# Antibody swaps against a cyclophilin-like domain

The target is a cyclophilin-like domain-containing protein from Paenibacillus sp. Soil522.

Target sequence: MIKLILDNEEIIVSMYDNPTSRDLVSMLPLTLSFEEFAGKEKISYLSRKLSTESAPLNGPSVGDFAYYSPWGNLAIFYKDSGTAGNGLIVLGEIKSGKEHLANVRENFTLTIERMD

Starting antibody Fv, with heavy chain (HC) and light chain (LC) each numbered sequentially: VH: QVQLKESGPGLVAPSQSLSITCTVSGFSLTIHVINWVRQPPEKGLEWLGMIERFGDTTYNSALKSRLSITKDNSKSQVFLKMNSLQTDDTARYYCAMEKLNRGLQYWGQGTLVTVSA VL: NIMMTQSPSSLAVSAGEKVTMSCKSSQSVFNSVHGLNLLAWYQQKPGQSPKLLIYWASRRASGVPDRFTGSGSGTDFTLTINSVQTEDLAVYYCHQSYDGGTFGGGTKLEIK

The predicted pose of the binder on its target:
């Protein structure tokens, strides 16, 4: 479990166990700027690539927290899902708080932390 | 403001190597992708290659054996090297910034390179 | 390389007329992860650097007049200029960014 913190609101994400999700968790805590993408994703650029060795390639679903390796970005699919494609690795799924993302039109900052 | 400026040799003899520097400002090379594009006189645009945020490169397959793109993030510079120049490599060479597959939004003015004996 | 074919290679019209030009790719440029066609259109006026007009096949870049419209998907794309102005004299290029990059050969627009 990790939490995404937006203006004191918490978004709870259940993390899958794969090499890429473990690499992201190893970087936490993070404070990252997110922006709207294509009207259905919130994305943030990472400062380095995550490990993609043996990571499963999945299609996204609404509520997924993912990494897109070709661009080196985190992606949160909050409205409509994309379809399966090369380079997308689902890291986890949002368990609660997804509604906090759908109404944000401007760039915003998330703090990402482990849940202890 | 976002700016890109190419600096190159102007004139190069055949069989020599070309080196061009693209100096950028107003954005970080760790976030955005730089493409190289050339245009021979009175001809169309030809994509040469690109260097991505983390240094991975992709090249035009027809020119790949002669091209090398590198960058120095701390100096805000991207470098194009092309080997074994011939007269048909005479062109205006551009660097351009791609904002996450939103097209090449910012272009330099280009630098003319003439390959002549 | 994905091959990009533009047609016609040139055309001439009177100011105020509607212009349509075609760009076809040798394979799909649709990114299924994001649901976007990775196809852009550029305008190059004489003596100038290229200028982005359209990205994602149909999204106008900032400051581009709404007489410019992009359409199409997959492998077949169209740039339309609804009412050509004299300042639209240029060569128009399509460009794919799905796999590396490739420009089309261009369509030269002249005003009679």
């Amino acid at each position: 479990m990790i939490k995404l913190i937006l203006d004191n609101e918490e978004i709870i994400v259940s993390m899958y166990d794969n090499p890429t999700s473990r690499d992201l968790v190893s970087m936490l805590p993070l404070t990252l700027s997110f922006e709207e993408f294509a009207g259905k994703e919130k994305i943030s650029y990472l400062s380095r690539k995550l490990s993609t060795e043996s990571a499963p390639l999945n299609g996204p679903s609404v509520g997924d927290f993912a990494y897109y390796s070709p661009w080196g970005n985190l992606a949160i699919f909050y409205k409509d899902s994309g379809t399966a494609g090369n380079g997308l690795i689902v890291l986890g799924e949002i368990k609660s708080g997804k509604e906090h993302l759908a109404n944000v039109r401007e760039n915003f900052t998330l703090t990402i932390e482990r849940m202890d | 403001q976002v700016q890109l400026k190419e600096s190159g040799p102007g004139l190069v003899a055949p069989s020599q190597s070309l080196s061009i520097t693209c100096t950028v400002s107003g954005f970080s090379l760790t976030i955005h992708v730089i493409n190289w594009v050339r245009q021979p006189p009175e001809k169309g645009l030809e994509w040469l290659g690109m260097i991505e945020r983390f240094g991975d490169t992709t090249y035009n397959s027809a020119l790949k054996s002669r091209l090398s793109i590198t960058k120095d993030n701390s100096k805000s510079q991207v470098f194009l090297k092309m080997n074994s120049l011939q007269t048909d490599d005479t062109a205006r060479y551009y660097c351009a910034m791609e904002k996450l597959n939103r097209g090449l939004q910012y272009w330099g003015q280009g630098t003319l390179v003439t390959v002549s004996a | 390389n994905i091959m990009m074919t533009q047609s016609p290679s040139s055309l001439a019209v009177s100011a105020g007329e509607k212009v349509t030009m075609s760009c076809k790719s040798s394979q799909s440029v649709f990114n299924s992860v994001h649901g976007l066609n990775l196809l852009a259109w550029y305008q190059q006026k004489p003596g100038q650097s290229p200028k982005l007009l359209i990205y994602w096949a149909s999204r106008r870049a900032s400051g581009v007049p709404d007489r410019f419209t992009g359409s199409g998907s997959g492998t077949d794309f169209t740039l339309t200029i609804n009412s050509v102005q004299t300042e639209d004299l240029a060569v128009y290029y399509c460009h794919q960014s799905y796999d590396g990059g490739t420009f089309g050969g261009g369509t030269k627009l002249e005003i009679k």

Every structure and outcome here is a computed prediction, with nothing measured in the laboratory.

## Trial 1: HC p.Arg53Ala, p.Phe54Arg and p.Asn101Gly

These three swaps give a poorer predicted binder than the start, which remains the running best. In CDR-H2, HC Arg53 lies against target Tyr45 and hydrogen-bonds to the backbone of Leu46, Trp71 and Gly72, while HC Phe54 covers the target loop from Ser47 to Lys49. HC Asn101, in CDR-H3, rests on target Trp71. The variant cannot be placed reliably, so its contacts are unknown, and no single swap can be blamed.

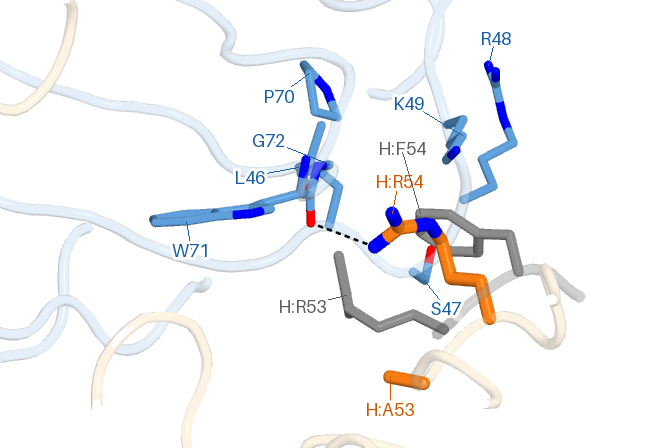
HC p.Arg53Ala and p.Phe54Arg near target Leu46 to Lys49, Trp71 and Gly72, with old side chains gray, new ones orange and target residues blue. Here and below, any dashes link polar atoms that lie close in one sampled model; some don't hold up in repeat predictions, and the text doesn't count them.

## Trial 2: HC p.Arg102Tyr

Tyrosine at this CDR-H3 position is predicted to improve binding, and the variant becomes the running best. HC Arg102 forms a salt bridge with Glu35, on a target strand. Tyrosine gives that up, instead hydrogen-bonding to the backbone of target Glu36 and lying against Phe37. The salt bridge therefore seems dispensable here, perhaps because pairing charges at a protein surface barely repays the cost of displacing their water.

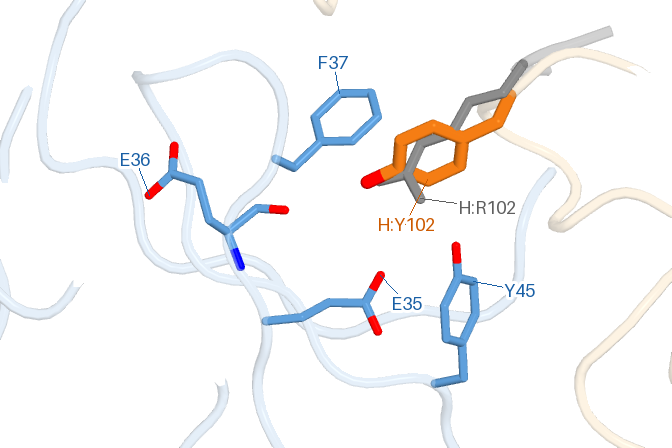
HC p.Arg102Tyr beside target Glu35, Glu36 and Phe37.

## Trial 3: HC p.Leu100Asn and LC p.Phe30Leu

The pair is predicted to be helpful and joins the running best. HC Leu100, in CDR-H3, leans on target Trp71. Asparagine keeps that contact, also meets target Phe37 and Tyr45, and hydrogen-bonds to Tyr45. An amide plausibly suits an aromatic patch that offers a polar partner. LC position 30, in CDR-L1, has no stable contact with either side chain, and LC Leu36 loses touch with target Ala38. The contacts point to the HC swap, but it is not tested alone.

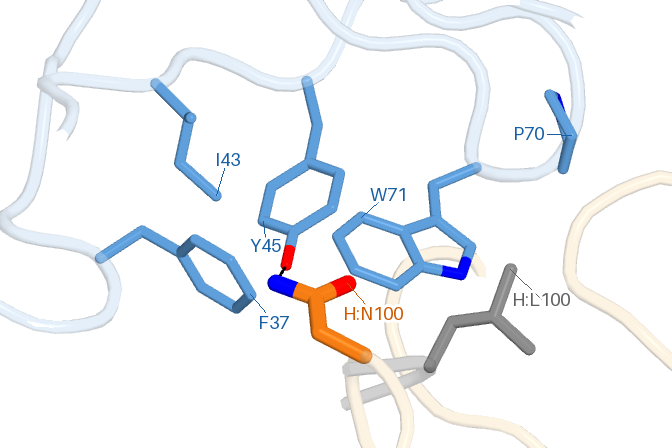
HC p.Leu100Asn among target Phe37, Tyr45 and Trp71.

## Trial 4: LC p.Asn31Tyr, p.Ser32Tyr and p.His34Tyr

Three tyrosines in CDR-L1 are predicted to impair binding severely, and the running best stands. Beforehand, LC Asn31 hydrogen-bonds to target Tyr68, and LC Ser32 pairs backbone to backbone with target Thr83. LC His34 nestles among target Phe37, Tyr68 and Trp71, its backbone hydrogen-bonding to Lys40. No dependable binding arrangement emerges afterwards. The larger rings may overcrowd a closely fitted loop.

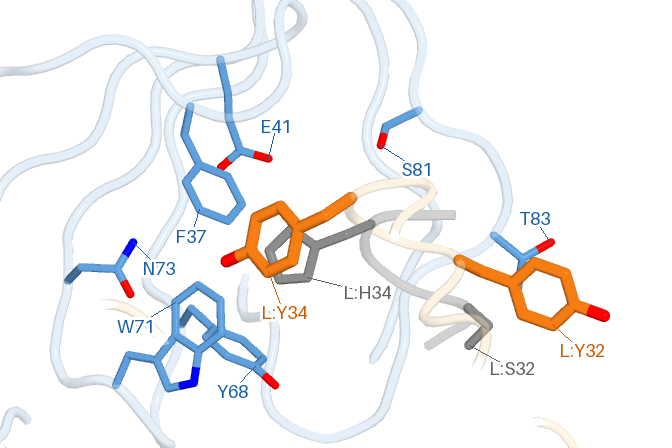
LC p.Ser32Tyr and p.His34Tyr near target Phe37, Tyr68, Trp71 and Thr83.

## Trial 5: HC p.Asn101Val

This swap is predicted to be harmless but brings no gain, so it is not carried forward. Asparagine and valine both rest on Trp71, in a target loop. The two are similar in size and differ in polarity, which suggests that covering the indole ring matters more here than having an amide.

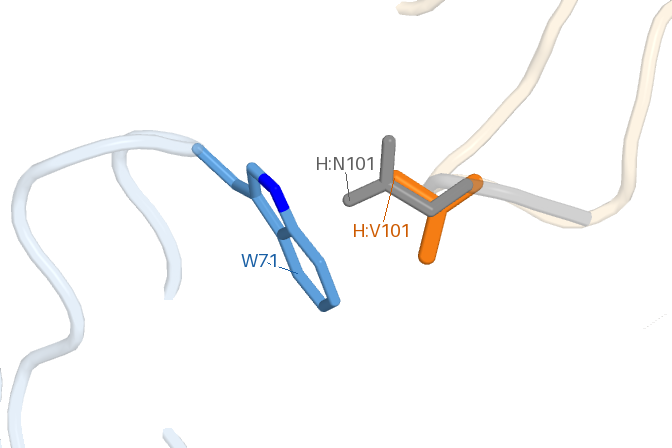
HC p.Asn101Val against target Trp71.

## Trial 6: HC p.Arg53Tyr, HC p.Asn100Gly and LC p.Asn31Thr

The result is a far poorer predicted binder, and all three swaps are dropped. Each replaces a hydrogen-bonding residue: HC Arg53 engages the target backbone, HC Asn100 target Tyr45, and LC Asn31 target Tyr68. The variant's position on the target is too uncertain to read new contacts. Disturbing polar anchors in three loops at once could explain the loss, though their shares cannot be separated.

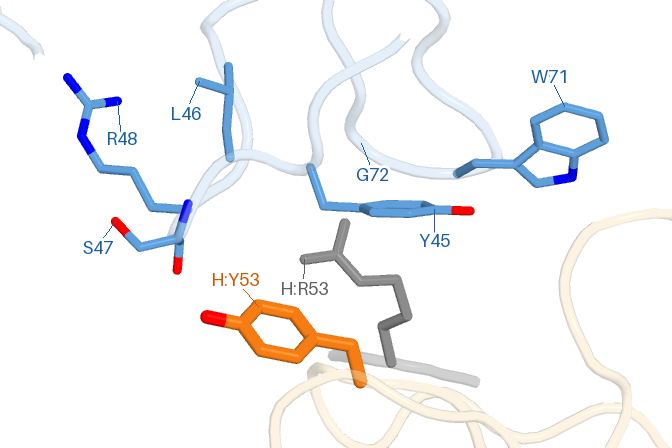
HC p.Arg53Tyr, laid onto the earlier design's pose, near target Tyr45, Leu46, Trp71 and Gly72.

## Trial 7: HC p.Tyr102Thr

Predicted binding is essentially unchanged with threonine, and the running best keeps tyrosine. HC Tyr102 lies against target Phe37, whereas the shorter threonine makes no lasting contact. The ring thus appears optional, and its contacts alone do not explain the gain in trial 2.

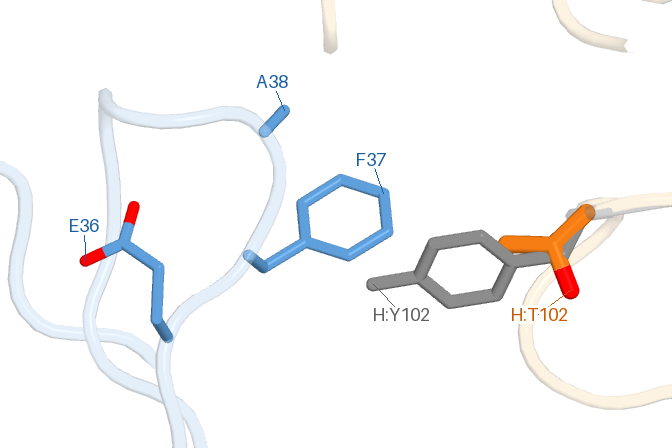
HC p.Tyr102Thr near target Glu36, Phe37 and Ala38.

## Trial 8: HC p.Tyr102Val, LC p.Ser32Leu and LC p.Leu36Pro

Together these swaps are predicted to diminish binding sharply, and none is kept. HC Tyr102 and LC Leu36 both touch target Phe37, and LC Ser32 makes its backbone hydrogen bond to target Thr83. The altered antibody has no trustworthy placement. Since HC position 102 tolerates threonine, which is shaped like valine, suspicion falls on CDR-L1. Proline restricts the backbone and might distort that loop.

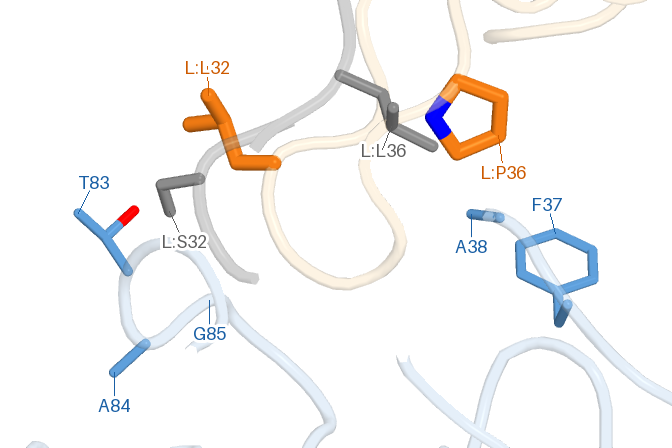
LC p.Ser32Leu and p.Leu36Pro near target Phe37, Ala38 and Thr83.

## Trial 9: HC p.Asn100Ser, HC p.Tyr102Arg and LC p.Leu38Trp

This combination is predicted to boost binding and becomes the running best. HC Ser100 retains the hydrogen bond to target Tyr45 and the contact with Trp71, but not asparagine's packing against Phe37 and Tyr45. Arginine returns to HC position 102, restoring the salt bridge to target Glu35 while touching Phe37 as tyrosine does. In CDR-L1, LC Leu38 has no consistent contact, but tryptophan reaches target Trp71. Enclosing that ring more fully is a plausible benefit, although credit belongs to the set.

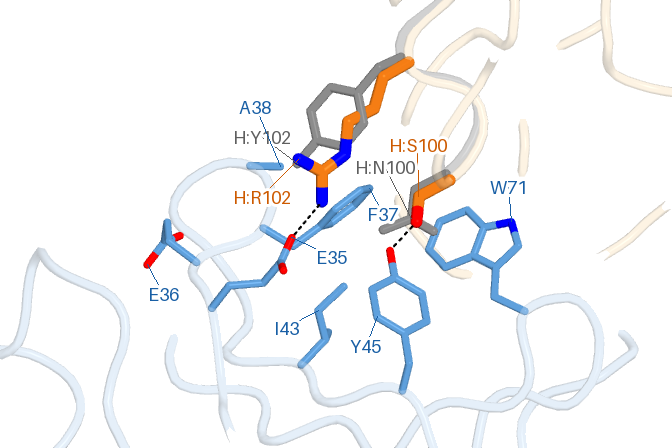
HC p.Asn100Ser and p.Tyr102Arg with target Glu35, Phe37, Tyr45 and Trp71.

## Trial 10: HC p.Arg53Leu and p.Arg102Glu

The two swaps are predicted to be very harmful, leaving the running best in place. Leucine at HC position 53 only grazes target Tyr45 and Trp71, and its side chain cannot make arginine's hydrogen bonds to the target backbone. HC Glu102 loses the salt bridge, scarcely reaches target Phe37 and probably puts a like charge near Glu35. A new backbone hydrogen bond between LC Val33 and target Gly82 does not compensate. Either swap could drive the decline.

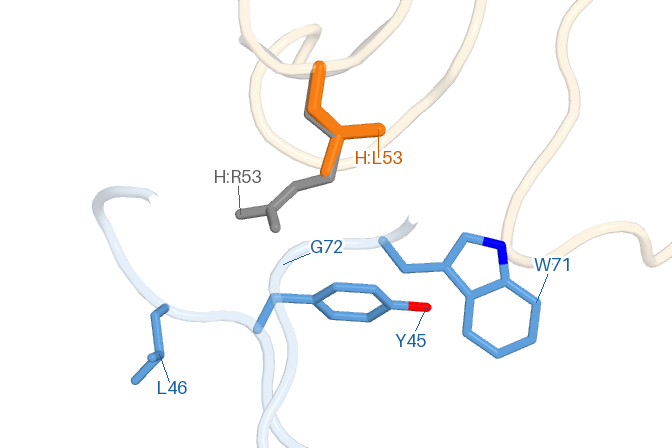
HC p.Arg53Leu beside target Tyr45, Leu46, Trp71 and Gly72.

## Trial 11: HC p.Ser100Asn, HC p.Asn101Gly and LC p.Trp38Phe

This variant is a poorer predicted binder and is set aside. HC Asn100 keeps serine's contacts and adds packing against target Tyr45, and LC Phe38 still meets target Trp71. The clearest loss is at HC position 101, where asparagine now both covers and hydrogen-bonds to Trp71, while glycine hardly touches it. Elsewhere, HC Lys99 comes away from target Tyr45, and LC His34 trades a backbone hydrogen bond with target Ser81 for a hydrogen bond with Glu41.

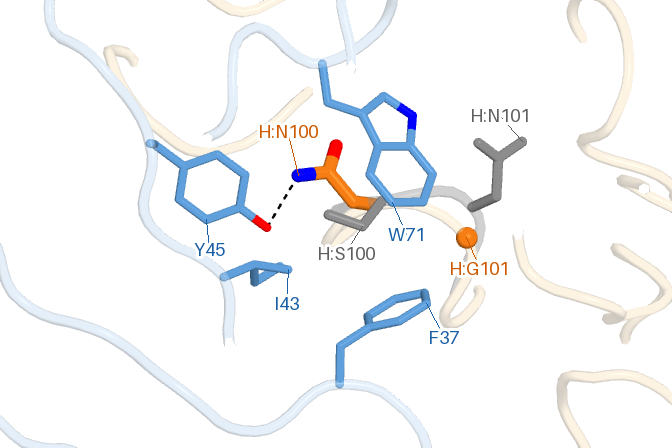
HC p.Ser100Asn and p.Asn101Gly near target Tyr45 and Trp71.

## Trial 12: HC p.Asn101Gly

On its own, glycine is predicted to impair binding, so asparagine stays. The packing and hydrogen bond at target Trp71 again dwindle to a faint touch. HC Lys99 also loses its salt bridge to target Glu35 and its contact with Tyr45, and LC Asn31 loses its bond to target Tyr68. Given that valine is tolerated in trial 5, the likely need is a side chain that covers Trp71 and limits the flexibility of CDR-H3. This swap may account for much of trial 11.

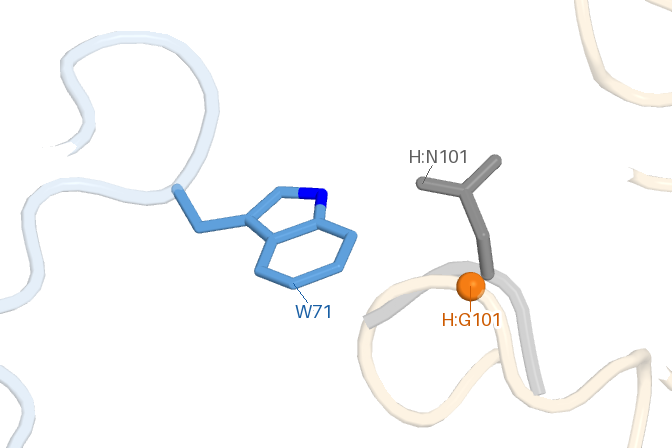
HC p.Asn101Gly next to target Trp71.

## Trial 13: HC p.Arg53His, HC p.Lys99Arg and LC p.Leu36Met

These swaps are predicted to diminish binding greatly and are discarded. HC His53 lies against target Tyr45 and Trp71 and still bonds to the Trp71 backbone, but loses Leu46 and Gly72. HC Arg99, in CDR-H3, preserves lysine's contacts with target Glu35 and Tyr45, and LC Met36 keeps target Phe37 while adding Ala38. HC Phe54 gains target Gly72, and LC His34 loses Ser81. Position 53 is the leading suspect, as histidine lacks arginine's reach and array of hydrogen-bond donors.

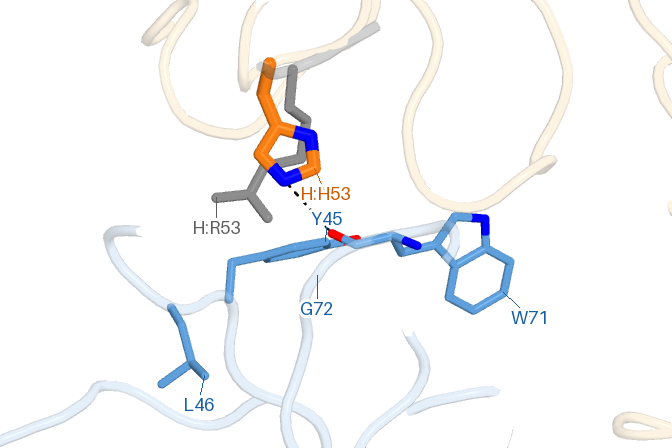
HC p.Arg53His near target Tyr45, Leu46, Trp71 and Gly72.

## Trial 14: HC p.Arg102Asn, LC p.Val33Thr and LC p.Gly35Tyr

The set is predicted to be harmful, and the running best is unchanged. HC Asn102 holds neither target Glu35 nor Phe37. In CDR-L1, LC Thr33 still touches target Tyr68 and Leu88 but loses valine's contact with Gly85 and its backbone bond to Ser81, which LC His34 also releases. LC Tyr35, like glycine, merely brushes target Lys40 and Gly82. A shifted CDR-L1 may contribute, since HC position 102 lost its contact without penalty in trial 7.

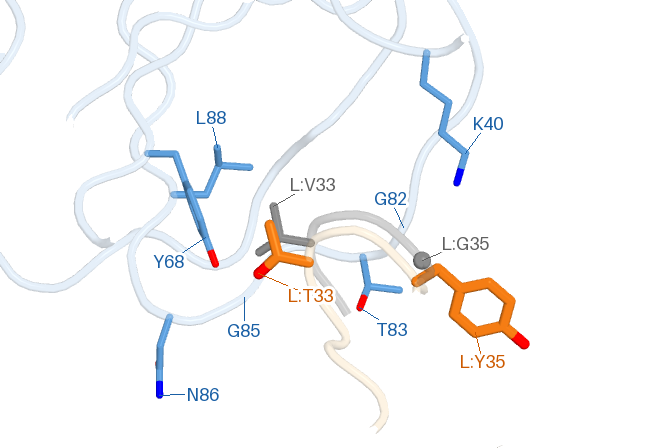
LC p.Val33Thr and p.Gly35Tyr near target Lys40, Tyr68, Gly82, Gly85 and Leu88.

## The overall best design

The trial 9 design is the overall best, a far better predicted binder than the start, with a confidently modelled interface. Its net changes are HC p.Leu100Ser, LC p.Phe30Leu and LC p.Leu38Trp.

Final sequences: VH: QVQLKESGPGLVAPSQSLSITCTVSGFSLTIHVINWVRQPPEKGLEWLGMIERFGDTTYNSALKSRLSITKDNSKSQVFLKMNSLQTDDTARYYCAMEKSNRGLQYWGQGTLVTVSA VL: NIMMTQSPSSLAVSAGEKVTMSCKSSQSVLNSVHGLNWLAWYQQKPGQSPKLLIYWASRRASGVPDRFTGSGSGTDFTLTINSVQTEDLAVYYCHQSYDGGTFGGGTKLEIK

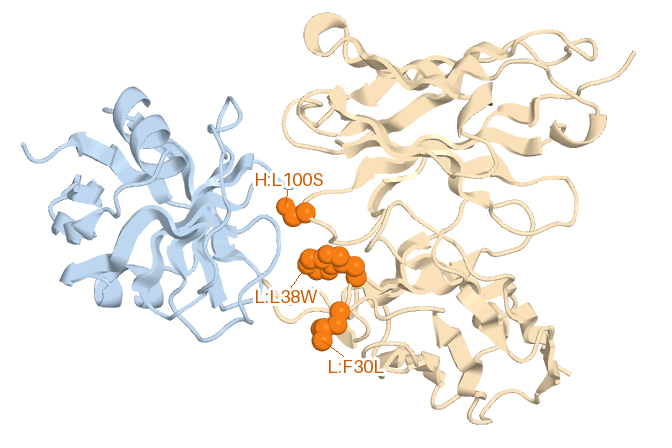
The final complex, with the target pale blue, the antibody pale orange and side chains that differ from the start as orange spheres.

## What this target wants from a binder

The predictions favor surrounding target Phe37, Tyr45, Tyr68 and Trp71 with a mixture of packing and hydrogen bonds. Around Tyr45 and Trp71, that means a small polar residue at HC position 100, a side chain such as asparagine or valine at HC 101, and an aromatic residue at LC 38.

They also favor HC Arg53, whose long side chain reaches the target backbone. Every variant replacing it fares worse, although each carries other swaps. Beside it, HC Phe54 covers the target's Ser47 to Lys49 loop and HC Asp56 pairs with Lys49. HC Lys99 and Arg102 meet target Glu35, though position 102 also accepts tyrosine or threonine. In CDR-L1, the preferred designs keep LC Asn31, Ser32, Val33, His34 and Leu36, which fit against target Phe37, Tyr68 and the Ser81 to Gly85 loop.

The best-isolated thing to avoid is glycine at HC position 101. Combined swaps also argue, less directly, against an acidic residue near target Glu35 and against added bulk or proline in the LC 31 to 36 stretch.